User: What surface does this 94-residue minibinder cover on its target, a putative pterin-4-alpha-carbinolamine dehydratase from Actinomycetes?

Target: MAVITSREFHEASGVTDWRATRAGAAAYFDTRDFNAGAAFVAEIAKLADAANHHPDVDLRYRGVTVRVVTHSAGGLTHKDVELARQISEAANRLGISADPSRLPPPTDPTHGGSPD

Starting binder: DDDDDYGIRIRFDSDNPYVLAISLDSNGVFIFRIRRRDSSRPVAEFRLERDADGRFRLVEIFNSDPNVSASSSPDGNSFEIDMSRGSFLPFPAR

Co-folded model of the target and the binder:
Amino acid sequence: MAVITSREFHEASGVTDWRATRAGAAAYFDTRDFNAGAAFVAEIAKLADAANHHPDVDLRYRGVTVRVVTHSAGGLTHKDVELARQISEAANRLGISADPSRLPPPTDPTHGGSPD
Amino acid sequence: DDDDDYGIRIRFDSDNPYVLAISLDSNGVFIFRIRRRDSSRPVAEFRLERDADGRFRLVEIFNSDPNVSASSSPDGNSFEIDMSRGSFLPFPAR
């Protein structure tokens, strides 16, 4: 499974909600309240289990942040693209809007490396 | 407004040997049931419950797998379920 670049990730259809770097990709979903966010996380878990590929998920009172990466490959792969697309489709069916401007800054400075 | 005090983080490795099922019962309790991919028998179950003040508690029902862990922050407002350590095992059923 080959690592893809941030540009290759963004060239895929259906991932406009997501912001990619070489370290991974993230999206923020404005779920508005905790119970709606938790229901969305349960849907994400079903998608991840079916794909056999799992994201990191951070559930807060107003929104859910999702991060995808292929740890064994050391970067983004097409599995990340496919999962990201499926998550965005689920959000759309649930009436949940994404907001890339609400993404929290990186919390691990050793992870983020090079500006590109 | 220190954000990280109000939530739950679920940590996987993308290639982990676990399957996570999340459900919500009629009382508003989130149930996190973890099994190995090649087994229908769960290895761990946690529940995220709300008390009368709206505060969450992460309750371990059982955990038979040393590579699965759960923790709460010292102030009790943030929780983490970590399944990422299972990815370093060559076989899921050791």

Expert: It covers an exposed strand, the neighbouring helix and nearby loops. Binder I8 and I10 pair through their backbones with target L59 and V57, while binder I22 and F30 rest on the helix at V41, A42 and A38. Binder residues 12 to 15 reach target H54, H71 and S72. All structures and binding effects here are computed, not measured.

User: Summarise what Y6F does to binding.

Expert: Predicted binding improves. Y6, in a binder loop, only grazes target L59, R60 and Y61. Without the hydroxyl, the ring packs on target F34, probably a better home for a nonpolar group. Binder N16 also settles against target H54. This becomes the incumbent, the best design so far, on which the next edit builds.

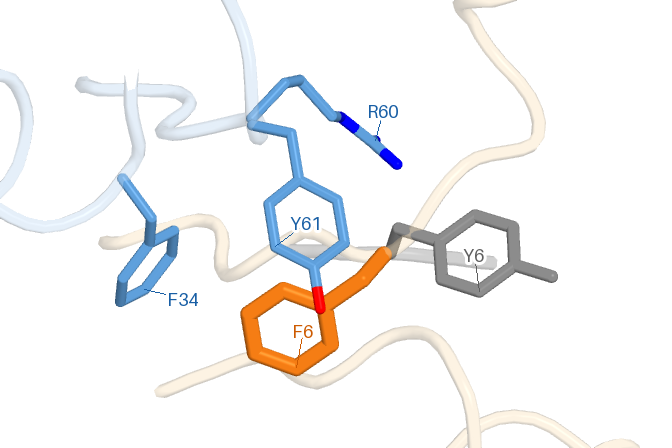
Y6F near target F34, R60 and Y61, with the old side chain gray, the new one orange and target residues blue. The close-ups each come from a single predicted structure, whose polar contacts are dashed; the text counts only contacts that most of the models share.

User: Would you expect V19N to help?

Expert: Yes, it should help, and it is kept. Both side chains, on the binder's second strand, lie against target D49. An amide may suit that acidic neighbour better, but no new bond appears, and binder N16 loses its packing on target H54.

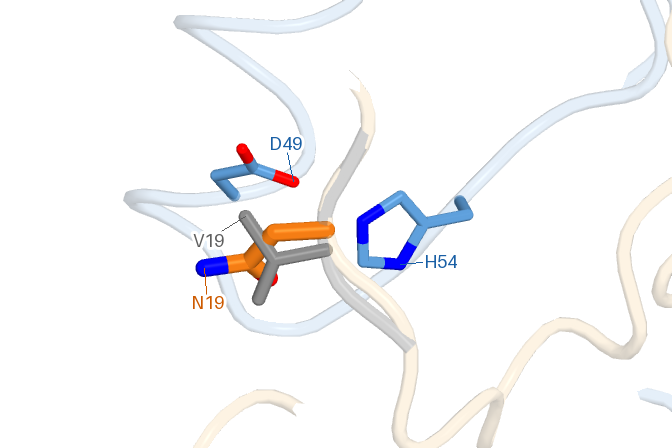
V19N with target D49 and H54.

User: What would you expect from L24R with S78E?

Expert: Expect stronger binding, probably, so both are carried forward. On the binder's seventh strand, E78 turns serine's hydrogen bond with target R60 into a salt bridge. On the second, R24 only brushes target N35, as leucine does. The charge pair is a plausible contributor, but this round cannot divide the credit.

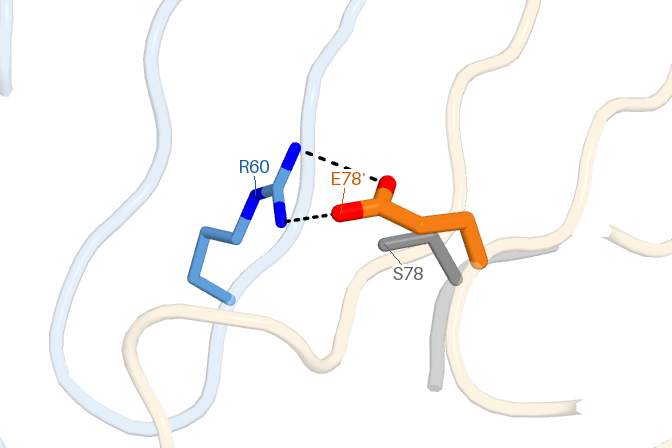
S78E with target R60.

User: How would R37L change the interaction?

Expert: It would weaken it greatly, by prediction, so the incumbent stays. From a binder loop, R37 packs and hydrogen-bonds with target N52. Leucine is shorter, cannot make that bond and hardly reaches it, which likely matters. Binder D3 also loses its salt bridge to target R62, and binder L20 leaves target A45.

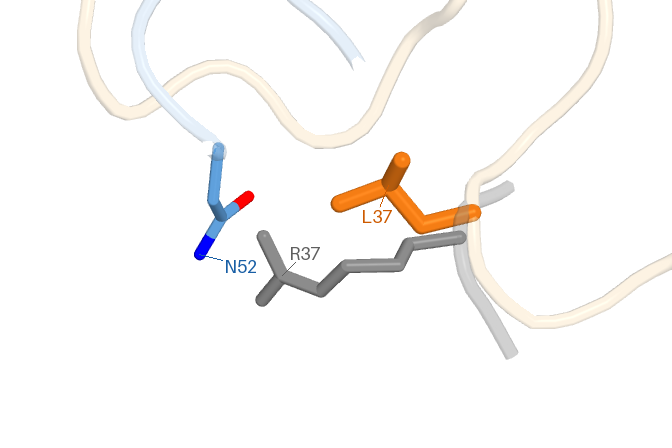
R37L with target N52.

User: Does R37L with E78D impair binding?

Expert: Yes, predicted binding is badly impaired, and neither edit stays. The shorter D78 still forms a salt bridge with target R60, but the hold on target N52 and A45 goes again. R37L alone causes a large drop, so this says little about aspartate at 78.

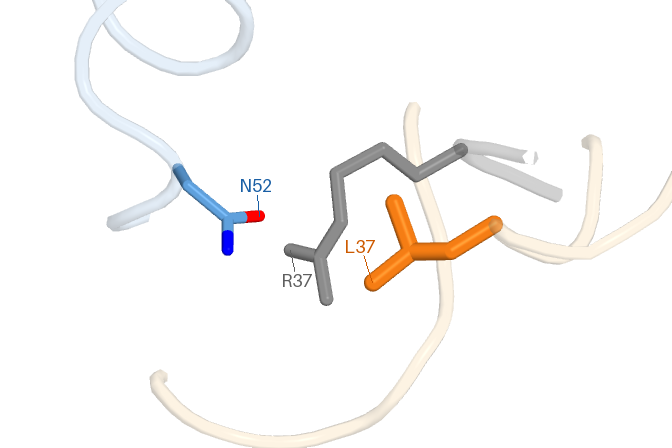
R37L, from the variant with E78D, beside target N52.

User: Tell me whether F12Y with R37N gains or loses affinity.

Expert: It loses predicted affinity and is set aside. In the loop after the binder's first strand, Y12 keeps phenylalanine's contacts with target H54 and D56 and adds packing on target P55. N37, though polar, scarcely reaches target N52, and binder L20 slips off target A45. Arginine's length may matter, though the edits are not separated.

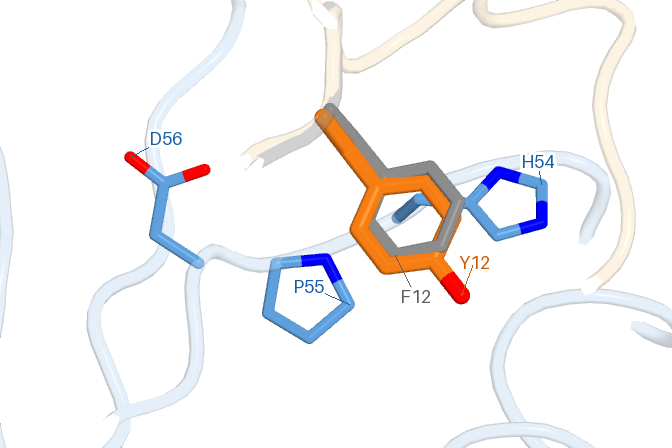
F12Y with target H54, P55 and D56.

User: Summarise the effect of F79Y.

Expert: Modelled binding is enhanced, making this the incumbent. Neither ring, on the binder's seventh strand, makes lasting contact with the target. Elsewhere, binder F56 gains packing on target F34, while binder D3 parts from target R62. Any benefit seems indirect.

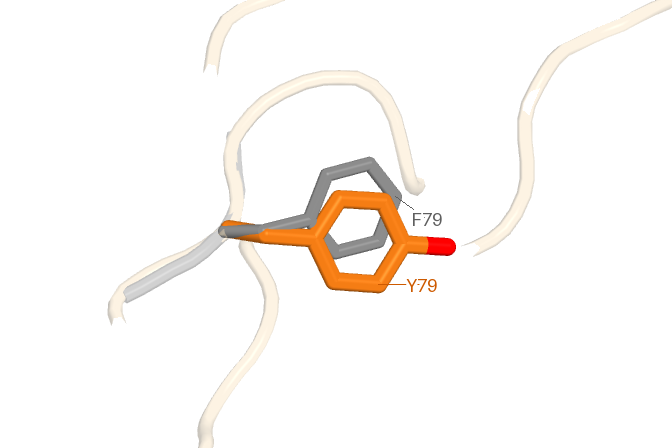
F79Y, with no target residue near enough to draw.

User: Would you expect S14D to help?

Expert: No, it should hinder engagement, so serine stays. In its binder loop, S14 hydrogen-bonds to target H71 and the backbone of target V69. Aspartate shifts to target T70, H71 and S72. Its side chain cannot donate a hydrogen bond as serine's does, which may be the cost. Binder R9 also loses its salt bridge with target D58, and binder L20 its packing on target A45.

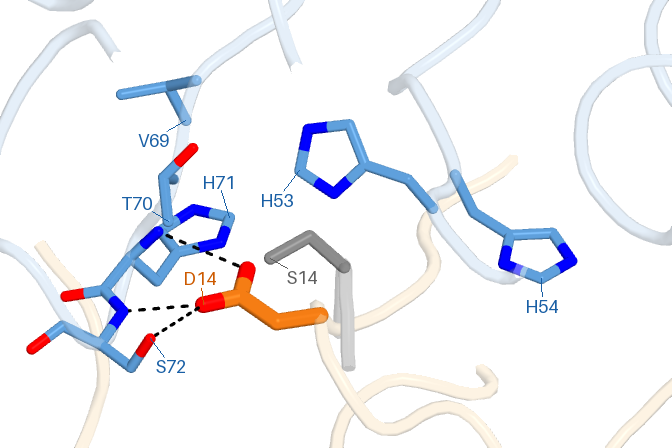
S14D with target H54, V69, T70, H71 and S72.

User: What would you expect from D4E with D5K?

Expert: Binding is probably stronger, and both join the incumbent. Near the binder's N-terminus, D4 merely skims target Y61, whereas the longer E4 packs on target R62 and forms a salt bridge. Position 5 just brushes target R60 either way. The added reach may help, though neither edit is tested alone.

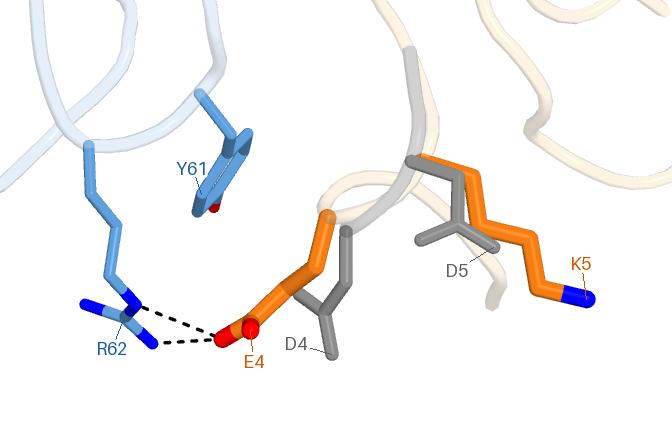
D4E and D5K with target Y61 and R62.

User: How would R24L change the interaction?

Expert: It is predicted to weaken it sharply, so arginine stays. R24's faint touch on target N35 vanishes, as does binder S14's bond to the backbone of target V69. These small changes hardly explain the drop, but this isolated reversal suggests arginine contributes to the earlier gain with S78E.

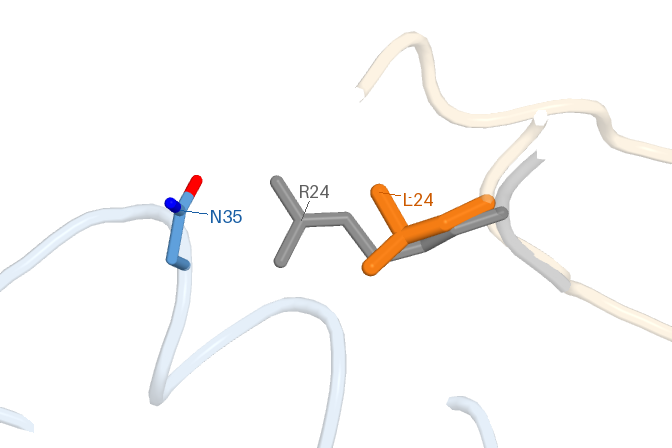
R24L with target N35.

User: Does I8V with Y18L impair binding?

Expert: Yes, severely in the prediction, and both are discarded. V8 preserves the first strand's backbone pairing with target L59. On the second strand, L18 loses tyrosine's backbone hydrogen bond with target H54, although binder N19 gains a bond to that histidine. Smaller side chains may seat these strands less well, but either edit could be responsible.

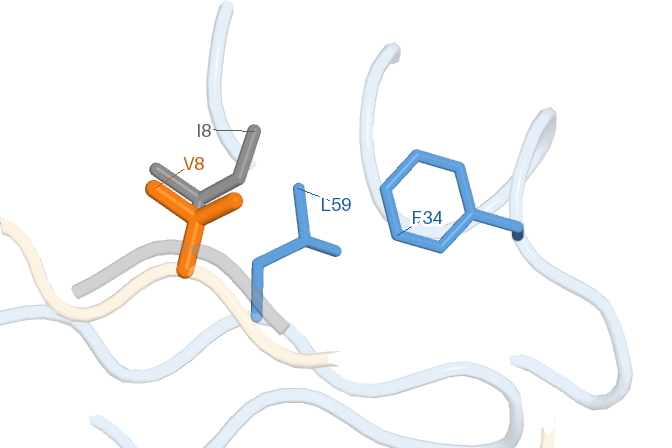
I8V with target F34 and L59.

User: Tell me whether F12I gains or loses affinity.

Expert: It loses a great deal of computed affinity, so F12 stays. Isoleucine still packs on target H54 and keeps the backbone bond with target D56. However, binder Y18 loses its bond to target H54 and binder F56 leaves target Y61, despite gains at binder F6, I8 and D15. A flat ring may position this region better than a branched chain.

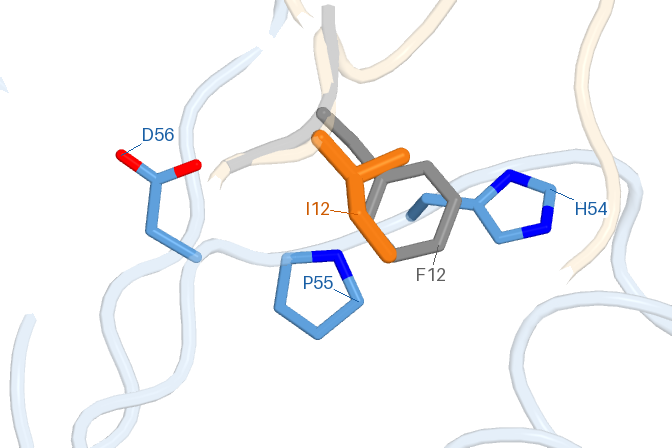
F12I with target H54, P55 and D56.

User: Summarise the consequence of F12E with L20V.

Expert: Predicted binding is greatly reduced, and the incumbent stands. E12 retains the contacts with target H54 and D56, but puts an acid near that aspartate. The shorter V20 nearly loses target A45, and binder D13 leaves target H71. New contacts at binder D15, P17 and R24 do not make up for this. Losing the ring may again matter, though L20V clouds the comparison.

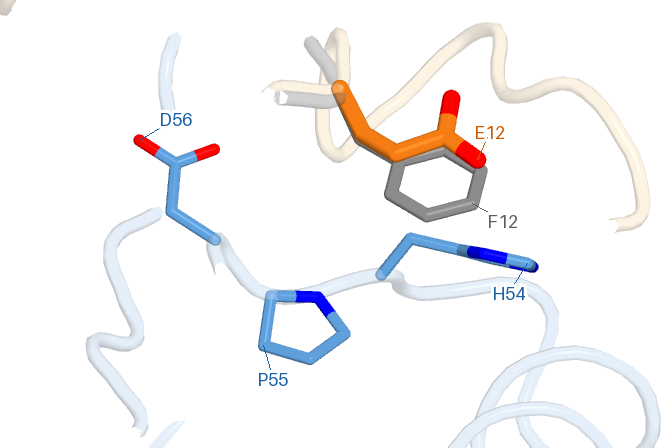
F12E with target H54, P55 and D56.

User: Would you expect F6Y with D15N to help?

Expert: No, it should hinder engagement considerably, so neither is kept. Y6 moves from target F34 to Y61, and N15 loses aspartate's hydrogen bond to target S72. The N-terminus finds new backbone bonds, but binder E4's salt bridge with target R62 and binder Y18's bond to target H54 disappear. This fits the earlier preference for F6 without isolating it.

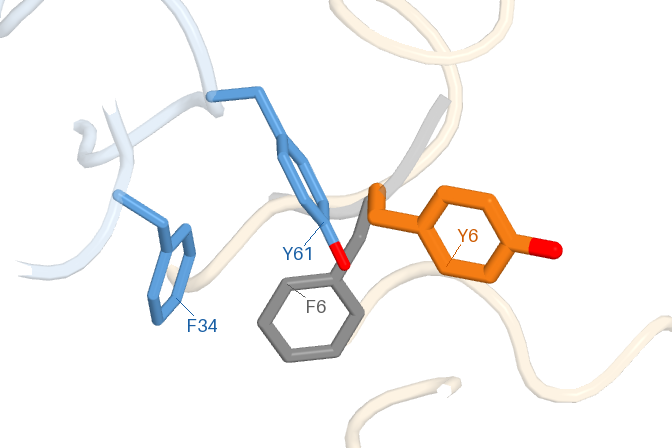
F6Y with target F34 and Y61.

User: What would you expect from N16S with V29N?

Expert: Expect tighter binding, probably, and both are adopted. N16 sits at the fringe of target H54, while the smaller serine packs against it, perhaps fitting the loop better. Position 29, on the third strand, has no stable target contact either way. Binder S14 loses target V69 and binder F56 loses target F34, so the source of the gain is uncertain.

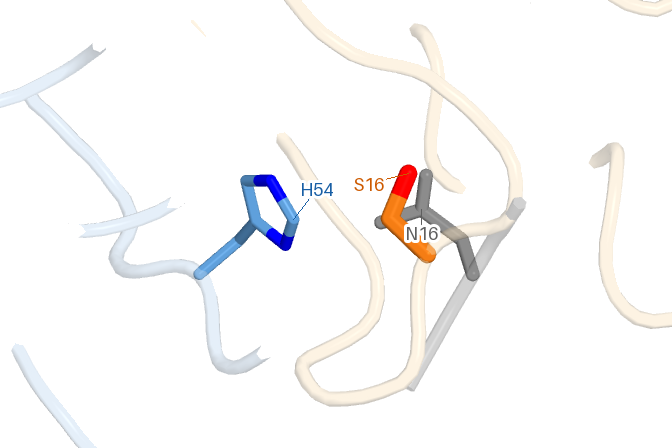
N16S with target H54.

User: How would F30Y change the interaction?

Expert: It likely wouldn't change it, and the incumbent remains. F30, on the third strand, packs on target F34, N35 and A38. Tyrosine keeps F34 and A38 and hydrogen-bonds to N35. Binder F56 regains target F34, while binder E78 loses packing on target R60. The new bond may merely repay the cost of taking a hydroxyl out of water.

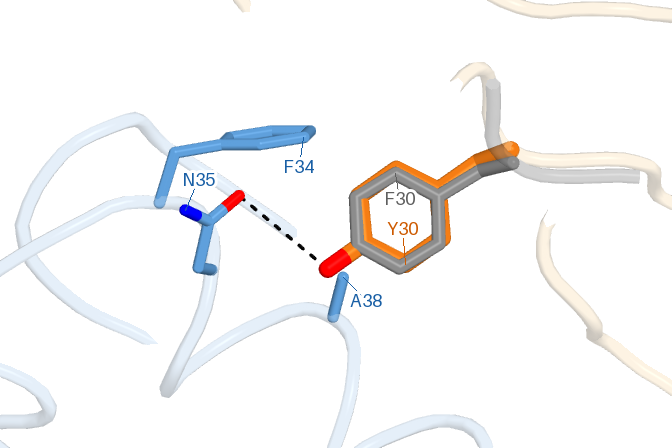
F30Y with target F34, N35 and A38.

User: Does D15E impair binding?

Expert: No, predicted binding is left intact, but without a gain D15 stays. Either acid hydrogen-bonds to target S72, so this loop seems to tolerate the extra length. Binder E78 again loses packing on target R60.

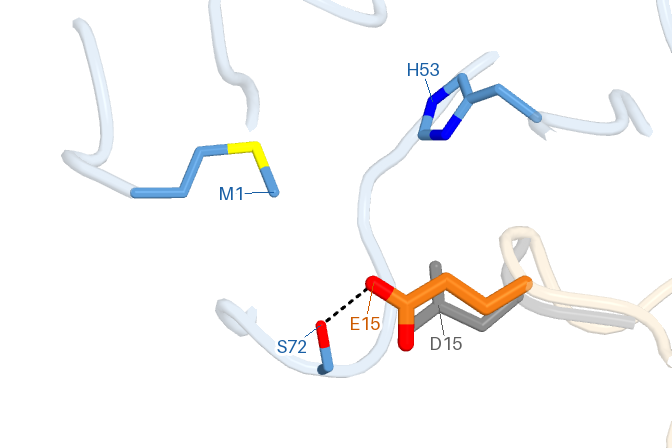
D15E with target M1, H53 and S72.

User: Tell me whether E4D with N19V gains or loses affinity.

Expert: Neither: predicted affinity is about the same, and the incumbent holds. D4 gives up the salt bridge with target R62, V19 still lies on target D49, and binder E78 loses packing on target R60. New salt bridges from binder R35 and R37 to target D49 may compensate, so E4 and N19 do not look indispensable.

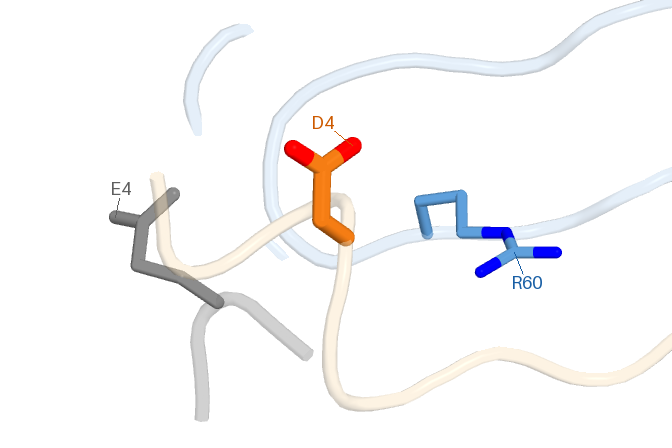
E4D with target R60, the old binder overlaid on the new pose.

User: Which design is best overall?

Expert: The one from the N16S and V29N round, which also carries D4E, D5K, Y6F, V19N, L24R, S78E and F79Y. It is predicted to bind far better than the start, with a confidently modelled interface.

Its sequence: DDDEKFGIRIRFDSDSPYNLAISRDSNGNFIFRIRRRDSSRPVAEFRLERDADGRFRLVEIFNSDPNVSASSSPDGNEYEIDMSRGSFLPFPAR

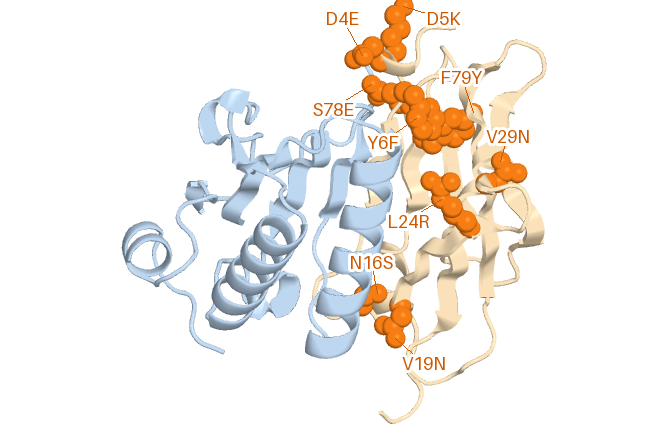
The final complex, with target pale blue, binder pale orange and side chains that differ from the start as orange spheres.

User: What does this target want from a binder?

Expert: The predictions favor backbone pairing from binder positions 8 and 10 to target L59 and V57, alongside nonpolar cover for the helix: F6 on target F34, L20 on A45, I22 on V41 and A42, and phenylalanine or tyrosine at 30 on A38.

Around target H54, H71 and S72, they favor an aromatic ring at binder 12, serine at 14 and either acid at 15, with S16 and Y18 supported only by paired edits. At the polar edges, they favor binder R37 for target N52, R24 near target N35 and, less certainly, glutamates at 4 and 78 for target R62 and R60. Binder Y79 appears to help indirectly.

They argue against leucine at binder 24 or 37, isoleucine at 12 and aspartate at 14, and against assuming that an added hydrogen bond means a better design.